Side-chain swaps in a minibinder against glutathione peroxidase

The starting design, a minibinder of 93 residues, sat against glutathione peroxidase with its second strand along a target helix and its C-terminal end on a neighboring patch. All structures and effects on binding were computed rather than measured.

Target sequence: MQPSITDIPVKRIDGASSTLDDFSGQVMLIVNVASKCGLTPQYEGLEALQQHYAGRGFTVLGFPANDFGAQEPGTDDEIQAFCTTNYGVDFPMFSKIVVTGEHKHPLYRVLTQAAPSTPGRERMEERLRGRGRTPTSPPEVLWNFEKFLVGRDGRVVARFAPDTKPDDPELIEAIERALLA

Starting binder sequence: GKLIVEIIPKLPKDTAEDQIKALEEVLKALKKNPKYADGPIIISFNLKSNPSVKLPGLAAMSIKELEEIIEKLKAAPEVKTVADAHRLIYGDV

Predicted starting complex, target first:
Amino acid sequence: MQPSITDIPVKRIDGASSTLDDFSGQVMLIVNVASKCGLTPQYEGLEALQQHYAGRGFTVLGFPANDFGAQEPGTDDEIQAFCTTNYGVDFPMFSKIVVTGEHKHPLYRVLTQAAPSTPGRERMEERLRGRGRTPTSPPEVLWNFEKFLVGRDGRVVARFAPDTKPDDPELIEAIERALLA
Amino acid sequence: GKLIVEIIPKLPKDTAEDQIKALEEVLKALKKNPKYADGPIIISFNLKSNPSVKLPGLAAMSIKELEEIIEKLKAAPEVKTVADAHRLIYGDV
Repeated sequence: MQPSITDIPVKRIDGASSTLDDFSGQVMLIVNVASKCGLTPQYEGLEALQQHYAGRGFTVLGFPANDFGAQEPGTDDEIQAFCTTNYGVDFPMFSKIVVTGEHKHPLYRVLTQAAPSTPGRERMEERLRGRGRTPTSPPEVLWNFEKFLVGRDGRVVARFAPDTKPDDPELIEAIERALLA
Repeated sequence: GKLIVEIIPKLPKDTAEDQIKALEEVLKALKKNPKYADGPIIISFNLKSNPSVKLPGLAAMSIKELEEIIEKLKAAPEVKTVADAHRLIYGDV
């Protein structure tokens, strides 16, 4: 039985200490995000998911991370201003964390251990290599905008590669299944 | 400290080219003020409430980075959407 994430301490982007128990009973789409990434326009689709599903016990949770290409160099205040004013983000955002390596945040240790890889990893690795980047190895998060879907019981049910768009049919189907469980 | 600059659009609503010219004027104004010399510059167009804007919000760590971004935009006059401009500036990863 994999561990639940709900007891893991987190810090809201405004500095407030919390745990993911604040979202207990909701389906969560947990996404590591960045302001200066080629994939940053996905914020628009993530906000659309929030607007569409929030009434059914769903939330996006955004975790800024500077691990990939130094594409999130700003402070929490700068990150919040950017996503709020440019993309109208109103889903919960958190203080910037580390998502790869020895010092990764405990949340990402649990997430990556529970879902060590995803079928879409190979195509995203090729895209990264084509841009001169060296991909991480499983179970590490591959790039900005990787997505973990967490069920109402706080357990990981799916993982999606960074290039899986928020409107991807497989992501939508997984959200619908998680909402019904 | 770092300065957050939010640009409330008086951008022309017709073309990306006109909006880039307006952004150049913002850059010129920023360069005249030494308080902006070292800091990150976040330019926001409130894209949710301003659908005529064809430029993405920008997070430049310096005036030099902002200049480089504007030069890329000027060199690609066929860019017509926020998504295309974003891809030009930041690539696809």

Binder Lys2, Pro40 and Ile42 rested on target Glu78, and binder Ser44 hydrogen-bonded to target Thr85 and Asn86. Binder Ala59, Glu65 and Tyr90 gathered around target Lys36. At the binder's tail, Asp92 formed salt bridges with target Arg127 and Arg131, and Val93 lay beside them. Each variant carried one binder swap and was compared with the reference, the best design up to that point.

Val93 to His came out far behind in the prediction. Valine had nestled against target Arg127, Leu128, Arg131 and Trp143, its backbone hydrogen-bonded to target Gln71 and Trp143. The variant could not be placed reliably, perhaps because a rigid, polar ring suits this partly nonpolar, arginine-lined patch poorly.

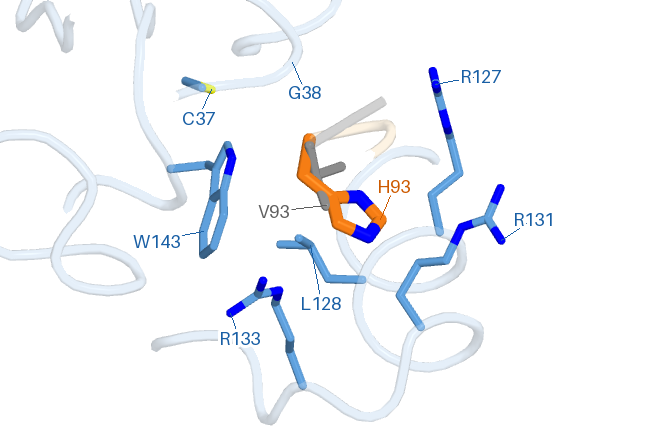
Val93 (gray) to His (orange), with target residues including Arg127, Leu128, Arg131 and Trp143 in blue. The close-ups each come from a single predicted structure, whose polar contacts are dashed; the text follows the consensus of the predictions, so the two can differ.

Asn46 to Arg was computed to be favorable and became the reference. The loop asparagine had only grazed target Thr85, whereas arginine hydrogen-bonded to its backbone. Binder Glu6 and Ile8 also reached that threonine and binder Ile4 met target Asp77, although binder Phe45 and His86 lost hydrogen bonds. The benefit may have come from this broader resettling.

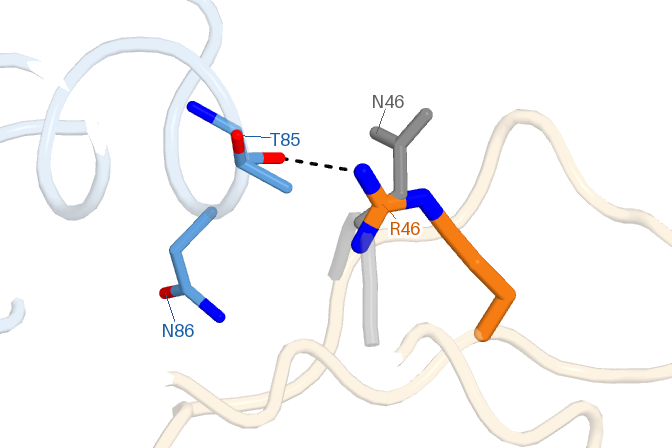
Asn46 to Arg near target Thr85 and Asn86, with the earlier binder overlaid on the new pose.

Ile43 to Ser, in the second strand, was computed to be unfavorable. Both residues merely brushed target Asn86, but hydrogen bonds from binder Ser44 and Arg46 to the target were lost. Isoleucine favors strand structure and probably helped hold these neighbors in place.

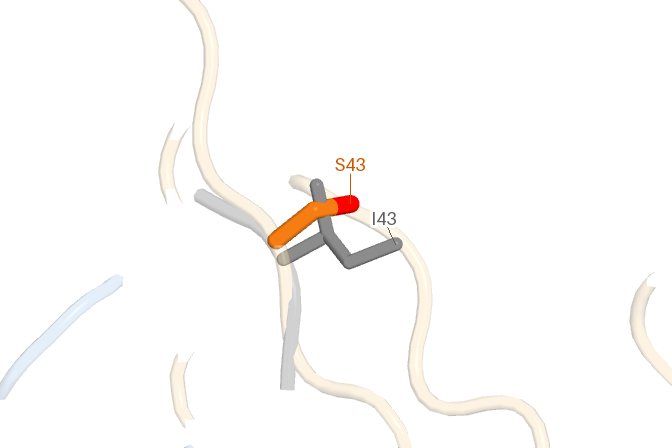
Ile43 to Ser, with no target residue near enough to show.

Ile4 to Tyr left the prediction about level. On the first strand, isoleucine had touched target Asp77 and Glu78, while the ring touched Glu78 and Ala81, apparently an even trade along the same helix.

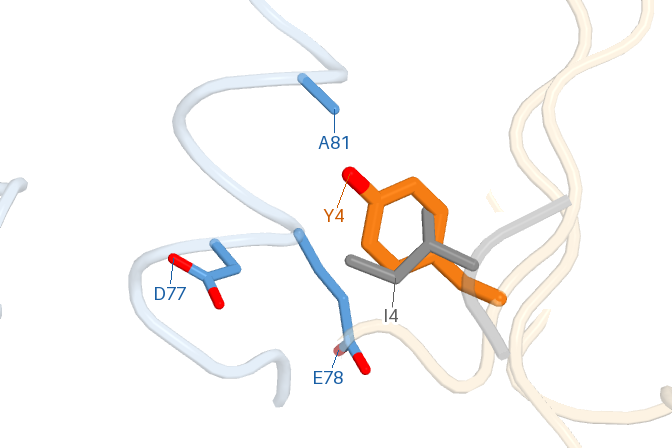
Ile4 to Tyr beside target Asp77, Glu78 and Ala81.

Ser44 to Pro was computed to be strongly unfavorable. Serine had fitted against target Thr85 and Asn86 and hydrogen-bonded to the latter. Proline hardly reached either, and binder Ile4 and Ile8 lost their hold on the target helix, though binder Phe45 gained contacts. With its constrained ring and no amide hydrogen, proline likely distorted the strand.

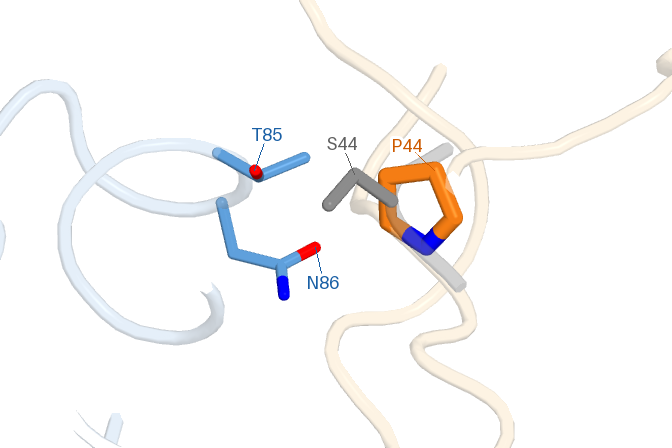
Ser44 to Pro beside target Thr85 and Asn86.

Ser44 to Ala came out ahead in the prediction and was carried forward. Alanine gave up the hydrogen bonds but stayed against target Thr85 and Asn86, while binder Ile42 gained contact with target Thr85 and binder Pro56 with target Pro41. A close fit seemed to matter more here than a hydroxyl, which is costly to remove from water.

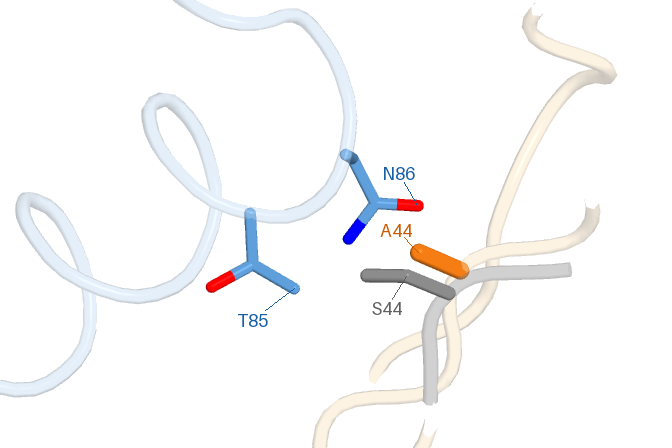
Ser44 to Ala beside target Thr85 and Asn86.

Ile8 to Tyr fell far behind in the prediction. The loop isoleucine had leaned on target Thr85, but tyrosine found no lasting partner. Binder Ile4 and Glu6 also lost contacts as binder Lys2 gained others, suggesting that the bulky ring displaced the first strand.

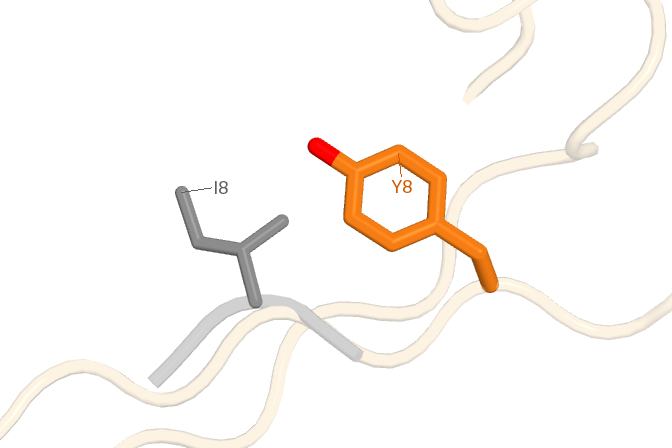
Ile8 to Tyr, with the earlier binder overlaid on the new pose and no target residue in range.

Ala37 to Glu was computed to be neutral. Neither residue engaged the target steadily from this loop, so the added charge presumably faced water.

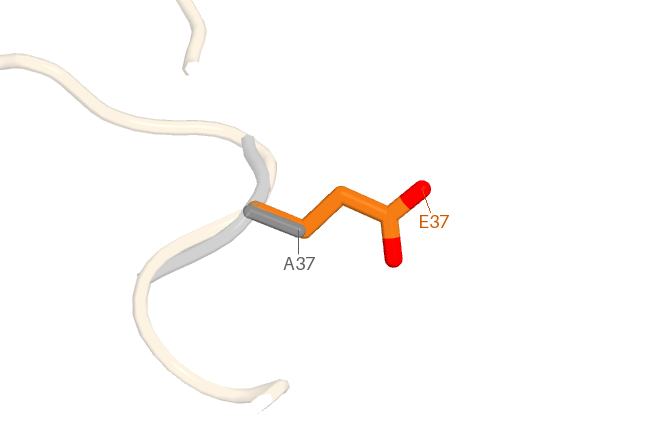
Ala37 to Glu, with no target residue near enough to show.

For Ile42 to Arg, the computed effect was highly unfavorable. Isoleucine had covered target Ala81, Phe82 and Thr85 from the second strand. Of these, arginine kept only Phe82, while adding a salt bridge and a hydrogen bond to target Glu78. The charge pair apparently could not replace compact nonpolar packing on this helix face.

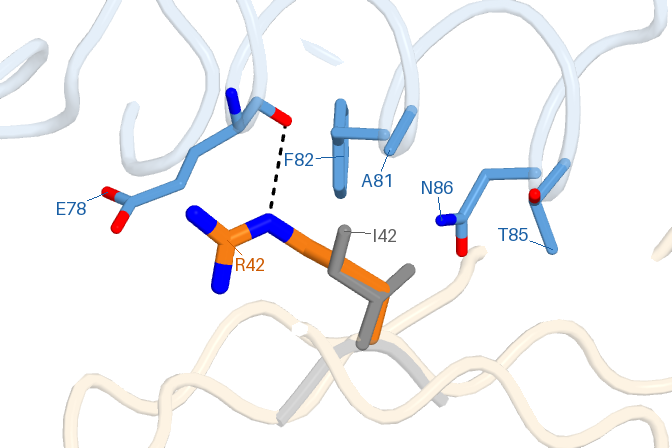
Ile42 to Arg with target Glu78, Ala81, Phe82, Thr85 and Asn86.

Ala29 to Ile made little difference to the prediction. This position in the first helix had no stable target contact in either form, and binder Pro56 parted from target Pro41 without evident cost.

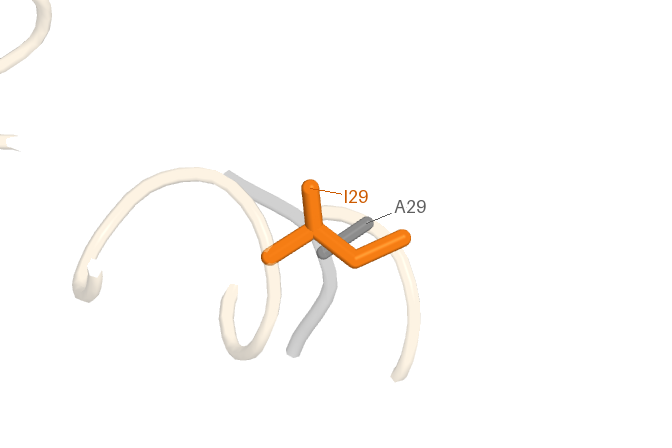
Ala29 to Ile, with no target residue in range.

Pro40 to Arg was computed to be favorable and joined the reference. Arginine kept proline's contact with target Glu78 and added a salt bridge to it, despite approaching the like charge of target Lys36. Among other gains and losses, the backbone of binder Ile43 acquired a hydrogen bond to target Asn86. Either the polar contact or the removal of proline from the strand could have helped.

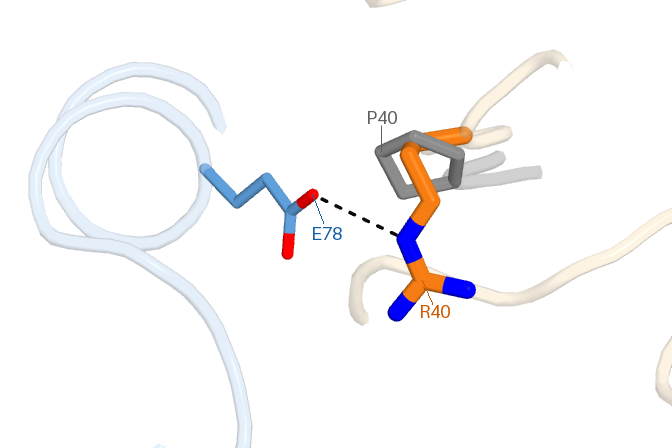
Pro40 to Arg beside target Glu78.

Ala44 to Gly came out about even in the prediction. Contact with target Thr85 and Asn86 faded, while binder Ile42 reached target Glu78. The methyl group thus appeared dispensable, and alanine's earlier advantage may have lain in being small.

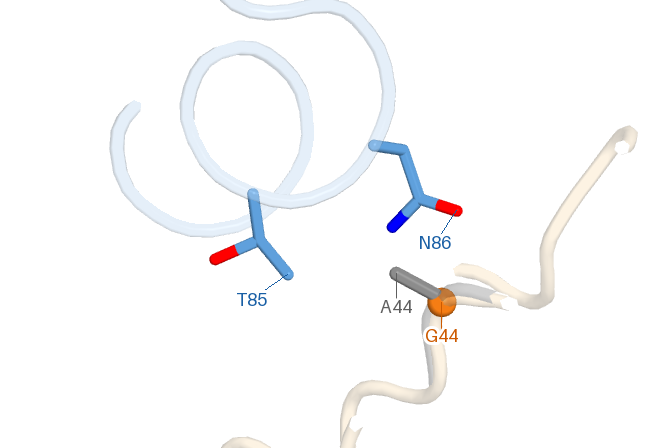
Ala44 to Gly beside target Thr85 and Asn86.

With Val93 to Met, the prediction was essentially unchanged. Methionine retained valine's packing partners and extended to target Met124. Its backbone exchanged a hydrogen bond with target Trp143 for one with target Gly38, and binder Asp92 lost its backbone bond to target Arg127. A flexible nonpolar chain seemed acceptable where histidine had not been.

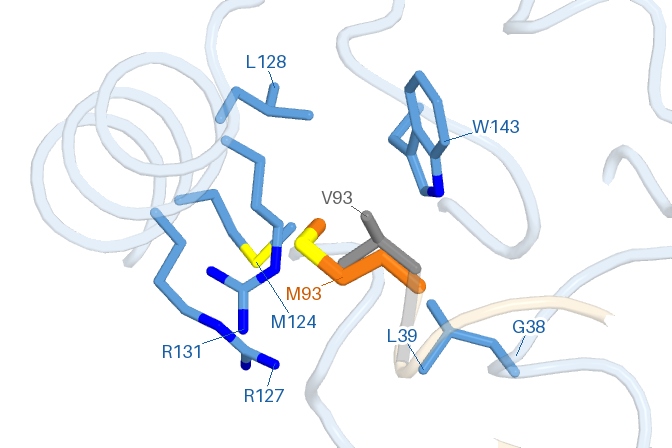
Val93 to Met among target residues including Met124, Arg127, Leu128, Arg131 and Trp143.

Arg46 to Thr was neutral in the computation. Threonine made no steady target contact, but binder Lys54 took over the hydrogen bond to the backbone of target Thr85, leaving target Tyr87. That handover may explain why arginine could be spared.

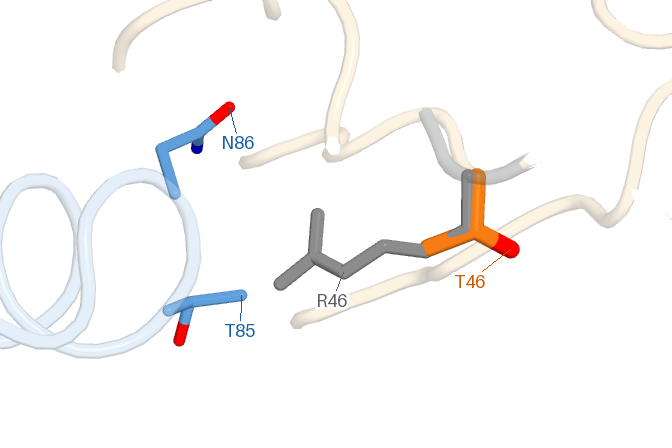
Arg46 to Thr near target Thr85 and Asn86.

Arg40 to Ser roughly matched the reference in the prediction. Serine stayed against target Glu78, replacing the salt bridge with a hydrogen bond and removing the positive charge near target Lys36. The earlier gain at this position therefore probably did not require a charge.

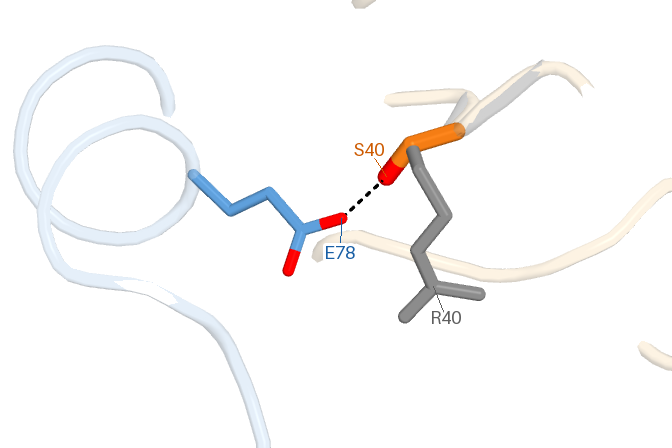
Arg40 to Ser beside target Glu78.

Ala59 to Gly had no clear computed effect. The loop alanine had rested on target Ser35, Lys36 and Phe82, which glycine only skimmed, so this packing seemed to contribute little.

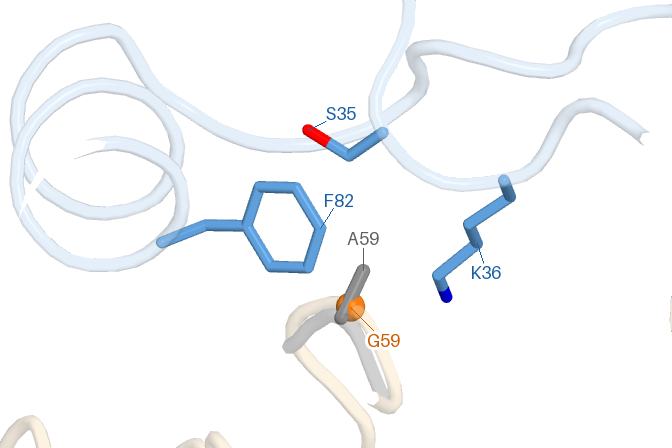
Ala59 to Gly with target Ser35, Lys36 and Phe82.

Tyr90 to Asp, in the third helix, came out level in the prediction. Both side chains lay against target Lys36, and aspartate formed no salt bridge with it despite the opposite charge. Binder His86 regained a hydrogen bond to the backbone of target Cys37, without net benefit.

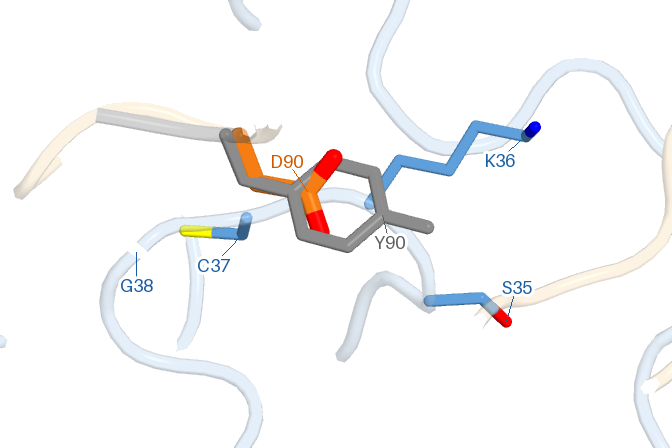
Tyr90 to Asp with target Ser35, Lys36, Cys37 and Gly38.

The best design combined Asn46 to Arg, Ser44 to Ala and Pro40 to Arg, with none of the neutral swaps retained. It came out far ahead of the start in the prediction, and its interface was modelled with confidence.

Final binder sequence: GKLIVEIIPKLPKDTAEDQIKALEEVLKALKKNPKYADGRIIIAFRLKSNPSVKLPGLAAMSIKELEEIIEKLKAAPEVKTVADAHRLIYGDV

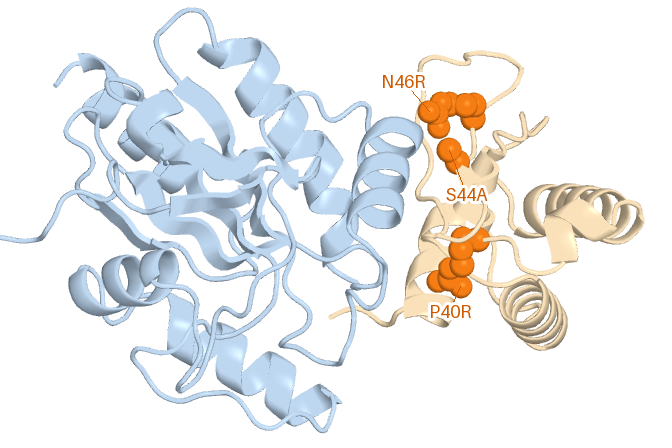
The final complex, with the target pale blue, the binder pale orange and the changed side chains Arg40, Ala44 and Arg46 as orange spheres.

Overall, the predictions favored a binder that held two regions of the target. Along the target helix from Asp77 to Tyr87, they preferred branched nonpolar side chains at binder positions 8 and 42, a strand-supporting isoleucine at 43, and alanine or glycine at 44. At the edges of that patch they favored polar contacts: arginine or serine at binder position 40 for target Glu78, and a donor such as binder Arg46 for the backbone of target Thr85. In the second region, around target Leu128 and Trp143, they favored a nonpolar valine or methionine at binder position 93. Binder positions 4, 29, 37, 59 and 90 tolerated the swaps tried. The predictions argued against tyrosine at 8, arginine at 42 even with a salt bridge on offer, serine at 43, proline at 44 and histidine at 93.